# Design review: a minibinder against an Anaerolineae CSD domain-containing protein

Target, a CSD domain-containing protein from Anaerolineae: MNTDQPGFADKMLQCKECGAQFIFTVTEQREMAEGDQPVSDPELCPNCRQKGPTTTVASGRQRGQVKWFSRQRGYGFIIVEDSREEIFVHRTDLEGVYSLEEGQEVEFEIETTPKGPEAVRVSLLGAGAQPETE

Starting binder: PPNPAYLPKDTPEWHNASIDLVRRYLRRGDRRAARRVARAILERPGGANFVVTMLREADLSPAVVDRFLRDLGL

Predicted structure:
């Protein structure tokens, strides 16, 4: 440990879950040190950290809700739960299902590509959690 | 198809109308008009993924699509 109290400085880190770069600020480091827990570099960006214990998705995956999906065209958009941003999804990136329906809850990963972020390995939460009934 | 200029952006109707218009201009060989419409799509979240995916699935010459995407910087 230190006798010269380690100086905190803003750190640029990369989220292990979504791959986004984020800053672990001096303020956050100090607040962590003032708590009853050791100061350590977070592995997740603030969005991924904010999911809380009520989410049942697997580590490294995002949760969202289908905004809309076109069966005919094979694409749609998912609203990411924590960021509320819309992310593109294509039928070839679905797992366990052939299409999606508006309002379905899903889990997925965000892949950053030269053409931008895209939802991949998309599956329904809780298999049959959104029955076809109204 | 509806004119996307009169639709709210980021809606299914707007996305569908815009990409159909791009495809129609490309079929006519009007790359300038196609680029203008496509750039409006590219300004939206997920627009690049959408344009690339939908144009590569369109019934268009791969060479035409590839040239157009390069002109867009994709």
């Amino acid at each position: 440990m230190n006798t010269d109290q380690p100086g905190f400085a803003d750190k640029m880190l990369q989220c292990k879950e979504c791959g986004a770069q984020f800053i672990f600020t001096v303020t956050e480091q100090r607040e962590m040190a003032e708590g009853d827990q050791p100061v350590s570099d977070p592995e997740l960006c603030p969005n991924c950290r904010q999911k809380g214990p009520t989410t049942t998705v697997a580590s490294g995956r995002q949760r969202g809700q289908v905004k809309w999906f076109s069966r005919q065209r094979g694409y749609g958009f998912i609203i990411v739960e924590d960021s509320r941003e819309e992310i593109f999804v294509h039928r070839t990136d679905l797992e366990g299902v052939y299409s999606l329906e508006e309002g379905q809850e899903v889990e997925f990963e965000i892949e950053t590509t030269p053409k931008g972020p895209e939802a991949v390995r998309v599956s329904l939460l809780g298999a049959g959690a959104q029955p076809e009934t109204e | 198809p509806p004119n996307p200029a009169y639709l709210p952006k980021d809606t299914p109707e707007w996305h569908n109308a815009s990409i159909d218009l791009v495809r129609r201009y490309l079929r006519r060989g009007d790359r300038r008009a196609a680029r203008r419409v496509a750039r409006a799509i590219l300004e939206r979240p997920g627009g690049a993924n959408f344009v690339v995916t939908m144009l590569r699935e369109a019934d268009l010459s791969p060479a035409v699509v590839d040239r157009f995407l390069r002109d867009l910087g994709l």

Every structure and binding effect described here was computed, and none was measured.

## 1. T53→D and M54→F

With T53→D and M54→F swapped in, the binder was predicted to be weaker than the starting design, which remained the reference. Both positions lay on binder helix 3, where T53 had packed against the target's F88 and H90, and M54 against its Y75. The mutant could not be placed on the target with confidence. A carboxylate beside aromatic rings or a rigid ring in place of flexible methionine could each have been costly, but the two effects were not separated.

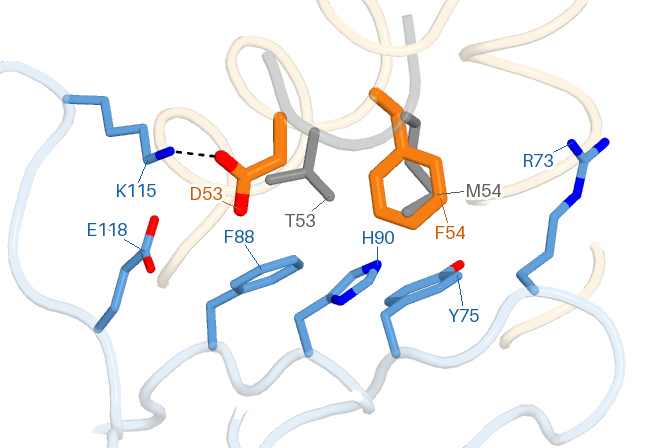
T53→D and M54→F near target Y75, F88 and H90, with old side chains in gray, new ones in orange and target residues in blue. The close-ups each come from a single predicted structure, whose polar contacts are dashed; a bond that most other predictions lack is treated as absent in the text.

## 2. D10→G and D71→E

When D10→G and D71→E were introduced, predicted binding improved. Binder loop residue D10 had made a backbone hydrogen bond to target K67, but its charge sat close to that of target E86. Glycine removed this pairing, kept the bond and added another backbone bond to target W68. Binder R44 also came near the like-charged target K67.

Position 71, on binder helix 4, had no steady target contact before or after, so the loop edit was the likelier cause, though it was not tested alone. Both edits were carried into the new reference.

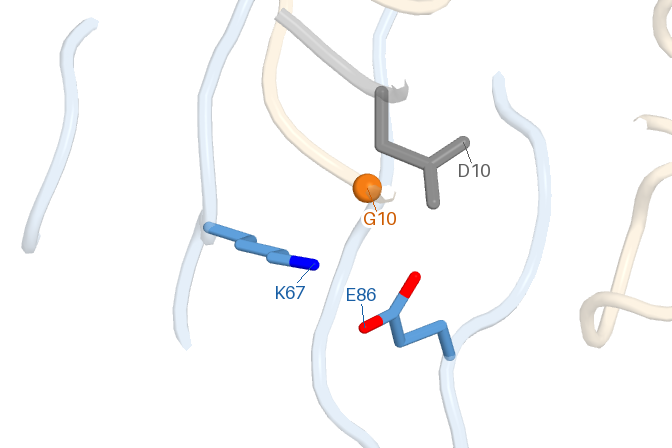
D10→G beside target K67 and E86.

## 3. N16→Q and D20→Q

Adding N16→Q and D20→Q made modelled binding weaker. On binder helix 1, N16 had rested against target R73 and hydrogen-bonded to target Y75, while D20 formed a salt bridge with the same arginine. The mutant gave no reliable complex and was dropped. The glutamines lengthened both side chains and removed a negative charge, which may have spoiled this polar cluster.

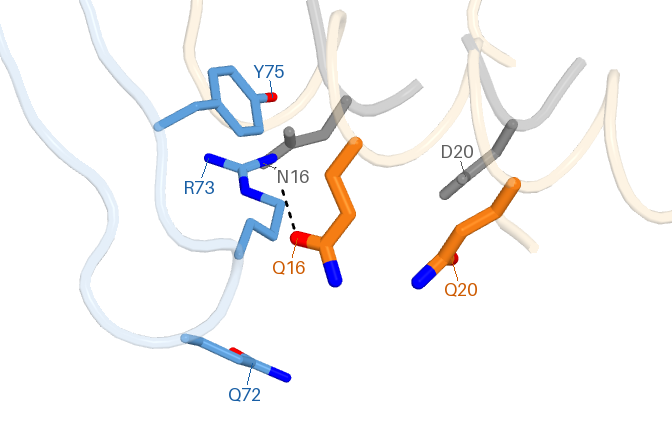
N16→Q and D20→Q with target Q72, R73 and Y75.

## 4. T53→E and E57→I

The binder was changed by T53→E and E57→I, and what followed was a predicted loss of binding strength. In the reference, helix 3 met target F88 and H90 through T53 and hydrogen-bonded to that histidine through E57. The mutant's placement was uncertain, but an isoleucine side chain cannot make such a bond. As in mutant 1, an acid at position 53 was also a possible cause. Neither edit was kept.

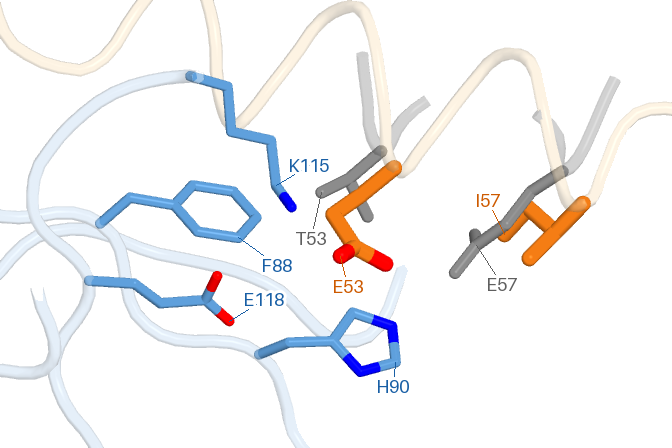
T53→E and E57→I with target F88, H90, K115 and E118.

## 5. P12→L and N49→E

For P12→L with N49→E, the computed binding outlook was negative, and the reference stood. There, P12 on binder helix 1 lay against target W68. N49 on helix 3 packed against target F88 and K115 and hydrogen-bonded to the backbone of target G116.

No dependable pose emerged for the mutant. Proline often fits well against a tryptophan ring, and a glutamate side chain lacks asparagine's hydrogen-bond donor, so either edit could have removed something useful.

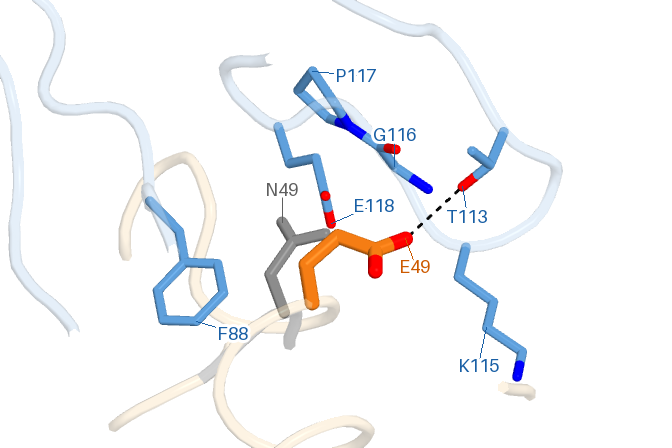
N49→E beside target F88, K115, G116 and P117.

## 6. P12→V and N49→D

With P12→V and N49→D, predicted binding deteriorated sharply relative to the reference. This mutant also lacked a credible binding mode and was set aside. Aspartate has nearly the shape of asparagine, so excess length at binder position 49 could not explain both results. Replacing an amide with an acid beside the target backbone could, but so could losing the proline against target W68.

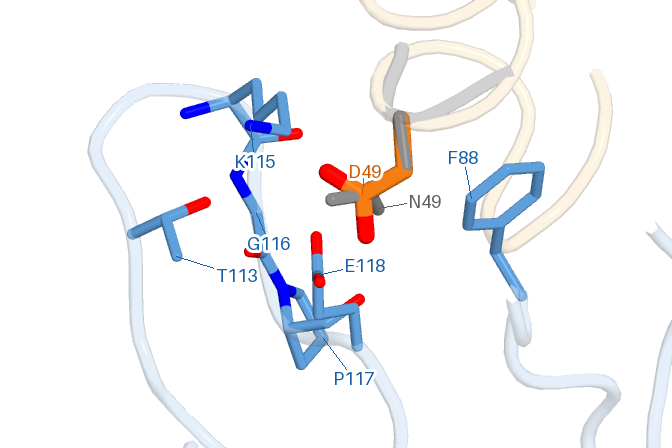
N49→D laid onto the reference pose, with target F88, K115, G116 and E118.

## 7. E57→A

Swapping in E57→A alone left a binder expected to be weaker, and glutamate was retained. Alanine removed the helix 3 carboxylate that had hydrogen-bonded to target H90, and the complex was no longer confidently modelled. Since alanine generally suits helices, the lost polar contact was a more plausible cause than a damaged helix.

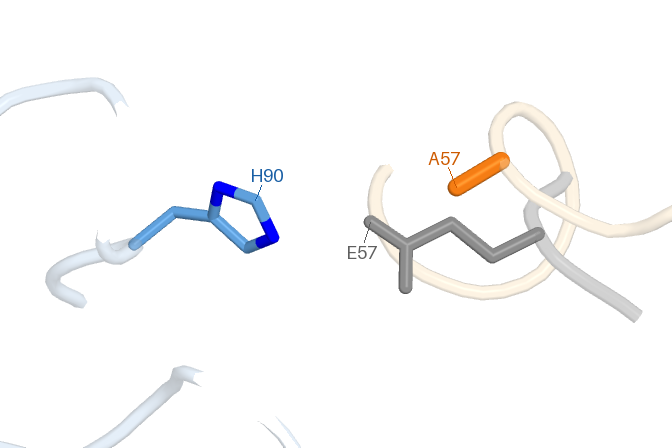
E57→A opposite target H90.

## 8. D20→Y and G46→L

Once D20→Y and G46→L were introduced, computed binding weakened greatly. Binder D20 had paired with target R73, while loop residue G46 had only grazed target F77 and F88. Tyrosine gave up the charge, and leucine may have been too large for the space beneath the loop. With no trustworthy pose, neither explanation could be checked. The reference was unchanged.

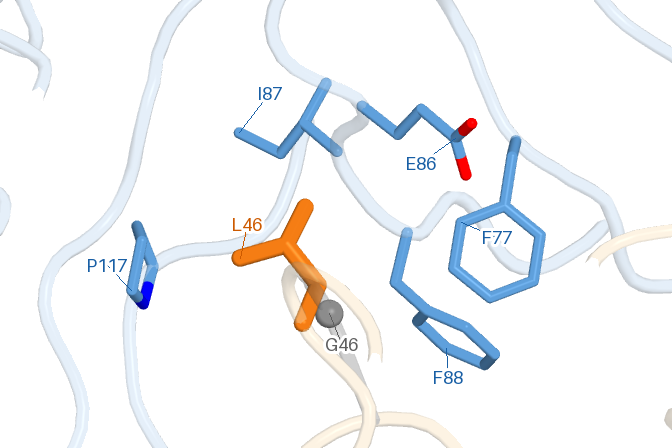
G46→L laid onto the reference pose, with target F77, E86, I87 and F88.

## 9. R44→Y and A48→V

Adding R44→Y and A48→V was predicted to loosen binding, and both were discarded. Binder loop residue R44 had mixed surroundings, with a salt bridge to target E86 but a like charge nearby in target K67. A48 on helix 3 had packed against target K115. The new contacts could not be established. Losing the salt bridge may have outweighed any relief of repulsion, or branched valine may have suited the helix poorly.

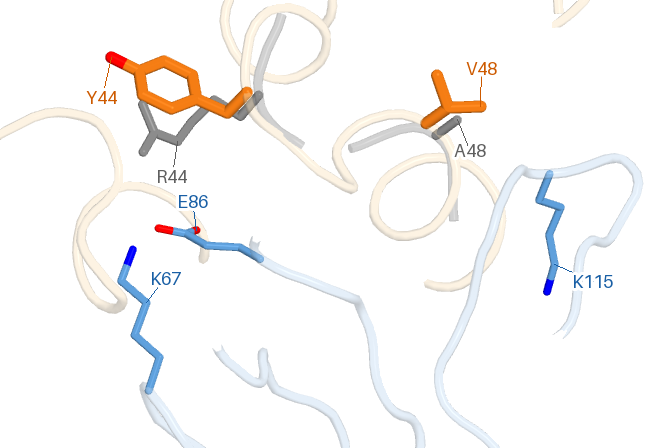
R44→Y and A48→V with target K67, E86 and K115.

## 10. M54→Q

The binder was changed by M54→Q alone, which impaired predicted binding. Methionine on helix 3 had lain against the ring of target Y75, whereas the mutant had no well-defined position on the target. Glutamine has similar reach but a polar tip, suggesting that this contact depended on nonpolar surface. M54 stayed.

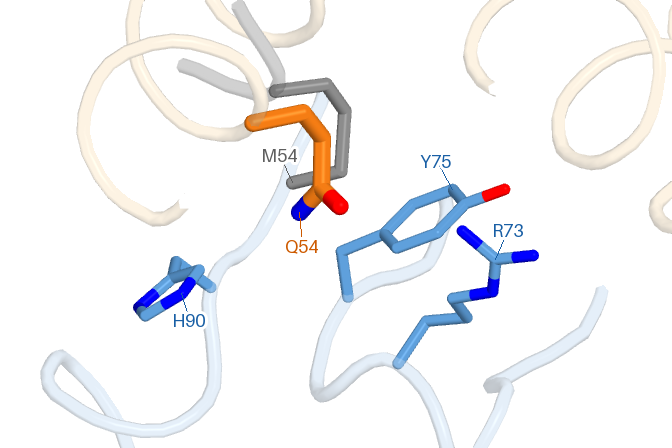
M54→Q with target R73, Y75 and H90.

## 11. A48→K and E57→M

The modelled outlook for A48→K with E57→M was unfavorable, and neither edit went forward. Lysine put a positive charge where binder A48 had touched target K115, and methionine removed the carboxylate that had bonded to target H90. Repulsion between the lysines was plausible, but the pose was too uncertain to show it. Mutant 7 suggested that losing E57 could have been enough.

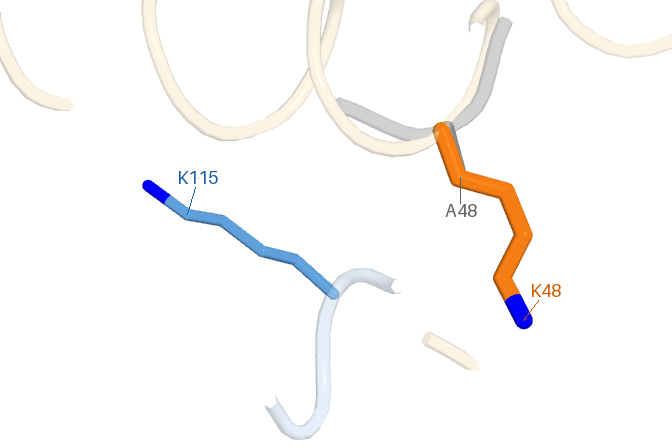
A48→K next to target K115.

## 12. T11→D and E57→Q

For T11→D with E57→Q, predicted binding fell far below that of the reference, which was kept. Binder loop residue T11 had only brushed target W68, and E57 had bonded to target H90. Glutamine can still form hydrogen bonds, so the charge at position 57 may have mattered, or the new acid near the tryptophan may have been harmful. The mutant could not be reliably placed, and the old contacts did not explain the size of the loss.

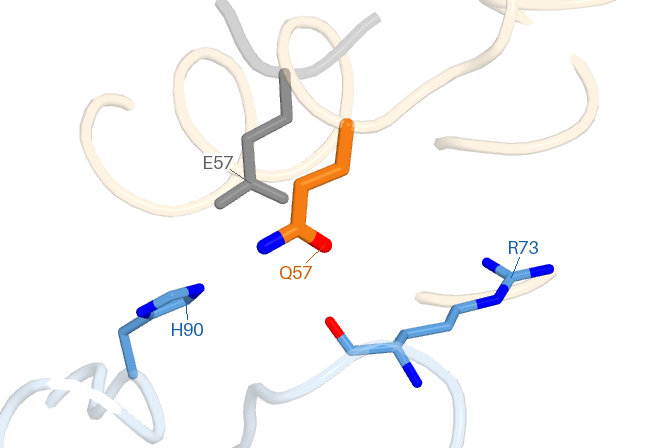
E57→Q with target R73 and H90.

## 13. D20→F

With D20→F swapped in, the binder ended up weaker in the prediction. The salt bridge from helix 1 to target R73 disappeared, and phenylalanine found no lasting contact in return. Nearby, binder N16 gained a hydrogen bond to target R73 but lost the one to target Y75. This single edit pointed to the value of the aspartate's charge, consistent with mutants 3 and 8. D20 was retained.

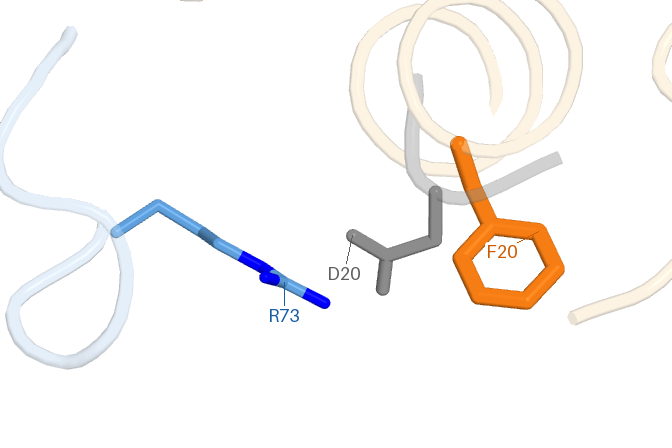
D20→F beside target R73.

## 14. G10→I and M54→I

When G10→I and M54→I were introduced, expected binding dropped steeply, and the mutant was abandoned without a convincing pose. The backbone of binder G10 had bonded to target K67 and W68, an arrangement that a bulky, branched residue may not have allowed. At binder position 54, isoleucine remained nonpolar but lacked methionine's flexible reach toward target Y75. The share of each edit was unknown.

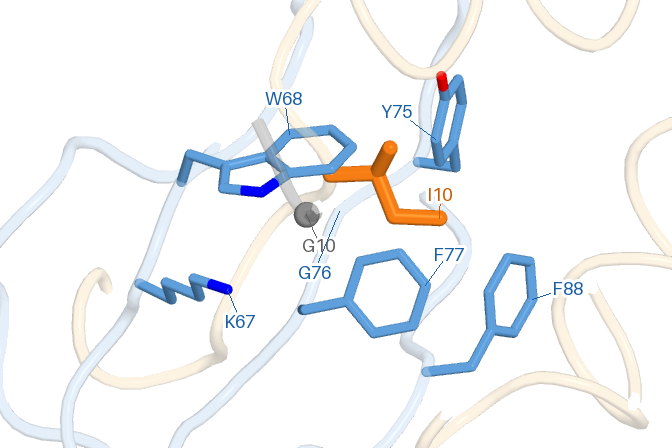
G10→I laid onto the reference pose, with target K67, W68, Y75 and F77.

## 15. V51→L

Adding V51→L made predicted binding much tighter, and this mutant became the reference. Neither valine nor leucine at this helix 3 position made steady contact with the target. The gains appeared on binder helix 1, where H15 now packed against target Y75, and N16 added a hydrogen bond to target R73 and a backbone hydrogen bond with target Y75.

Leucine favors helices more than valine does and fills space differently. It may have adjusted the binder's internal packing and seated helix 1 better, although the contacts did not establish that mechanism.

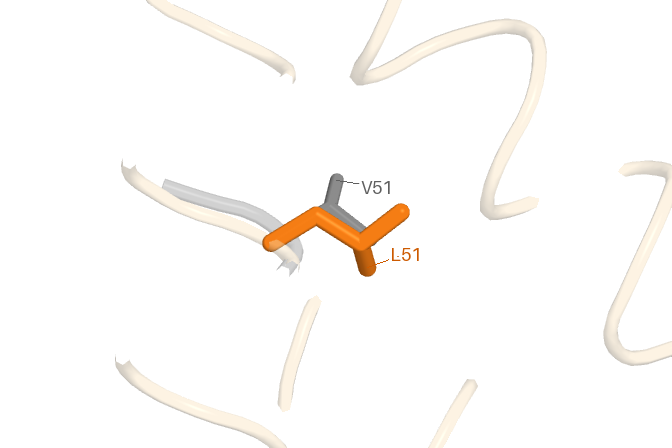
V51→L, with no target residue close enough to be drawn.

## 16. N49→I and E57→T

The binder was changed by N49→I and E57→T, and the computed result was weaker binding. In the reference, binder N49 packed against target F88 and K115 and hydrogen-bonded to the backbone of target G116 and P117. Isoleucine touched target F88 and E118 but made neither bond. Threonine at binder position 57 lost hold of target H90, and binder N16 lost its hydrogen bond to target R73. Nonpolar packing apparently did not make up for the missing polar contacts, and the edits were not kept.

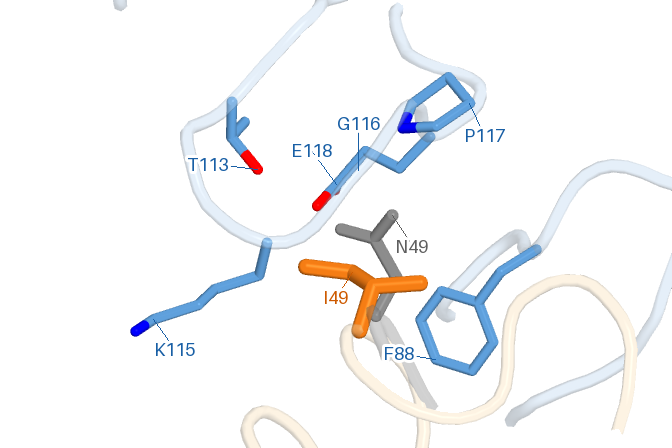
N49→I with target F88, K115, G116, P117 and E118.

## 17. N16→D and G46→A

For N16→D with G46→A, the predicted binding outlook was positive, and both edits were kept. On binder helix 1, aspartate preserved the packing against target R73 and a hydrogen bond to target Y75. Its hydrogen bond to the arginine became a salt bridge, though the backbone bond with the tyrosine was no longer seen.

In the binder loop, G46 had only skimmed target F77, E86 and F88, whereas alanine packed against target F77, I87 and F88. A methyl group seemed to fit where the leucine of mutant 8 may have been too large. Both edits made plausible gains, and neither could be credited alone.

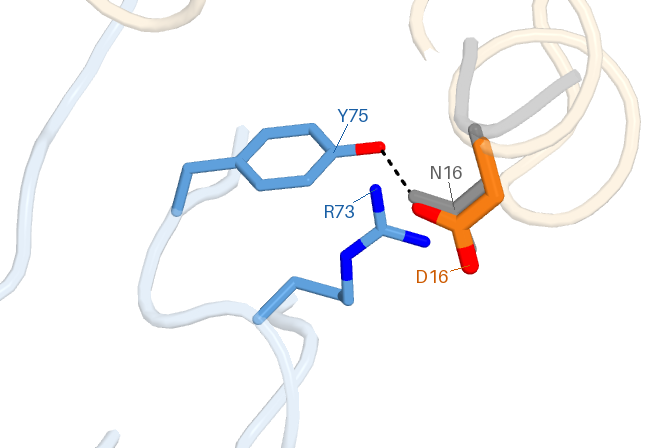
N16→D with target R73 and Y75.

## The resulting design and what the target favored

Mutant 17 was the best design overall, with predicted binding far stronger than at the start. It carried D10→G, N16→D, G46→A, V51→L and D71→E, and its interface was modelled with confidence.

Final binder: PPNPAYLPKGTPEWHDASIDLVRRYLRRGDRRAARRVARAILERPAGANFLVTMLREADLSPAVVDRFLRELGL

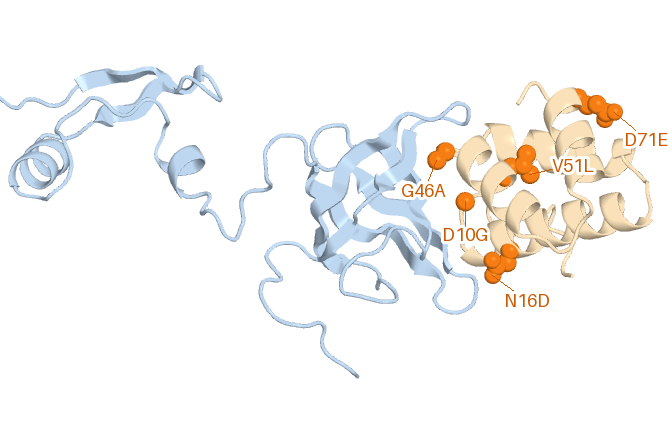
The final complex, with the target in pale blue, the binder in pale orange and side chains that differ from the start as orange spheres.

The predictions favored a binder that covered the target's exposed aromatic residues, W68, Y75, F77 and F88, with closely fitting side chains. Binder P12 and H15 did this from helix 1, A46 from a loop, and F50, T53 and M54 from helix 3. Nonpolar methionine did better than glutamine at position 54, while H15 and F50 were never varied. Small residues at binder loop positions 10 and 46 accompanied predicted gains, and leucine at position 51 gave a large one without steadily touching the target.

Around that patch, the predictions favored specific polar partners: acids at binder positions 16 and 20 for target R73, glutamate at 57 for target H90, and asparagine at 49 for the target backbone from K115 to P117.

The clearest edits to avoid, each tested alone, were those that removed the acid at binder position 20 or 57 or made position 54 polar. On the less certain evidence of paired edits, the predictions also disfavored bulky residues at 10 and 46, acids at 49 and 53, and replacements of P12 or A48.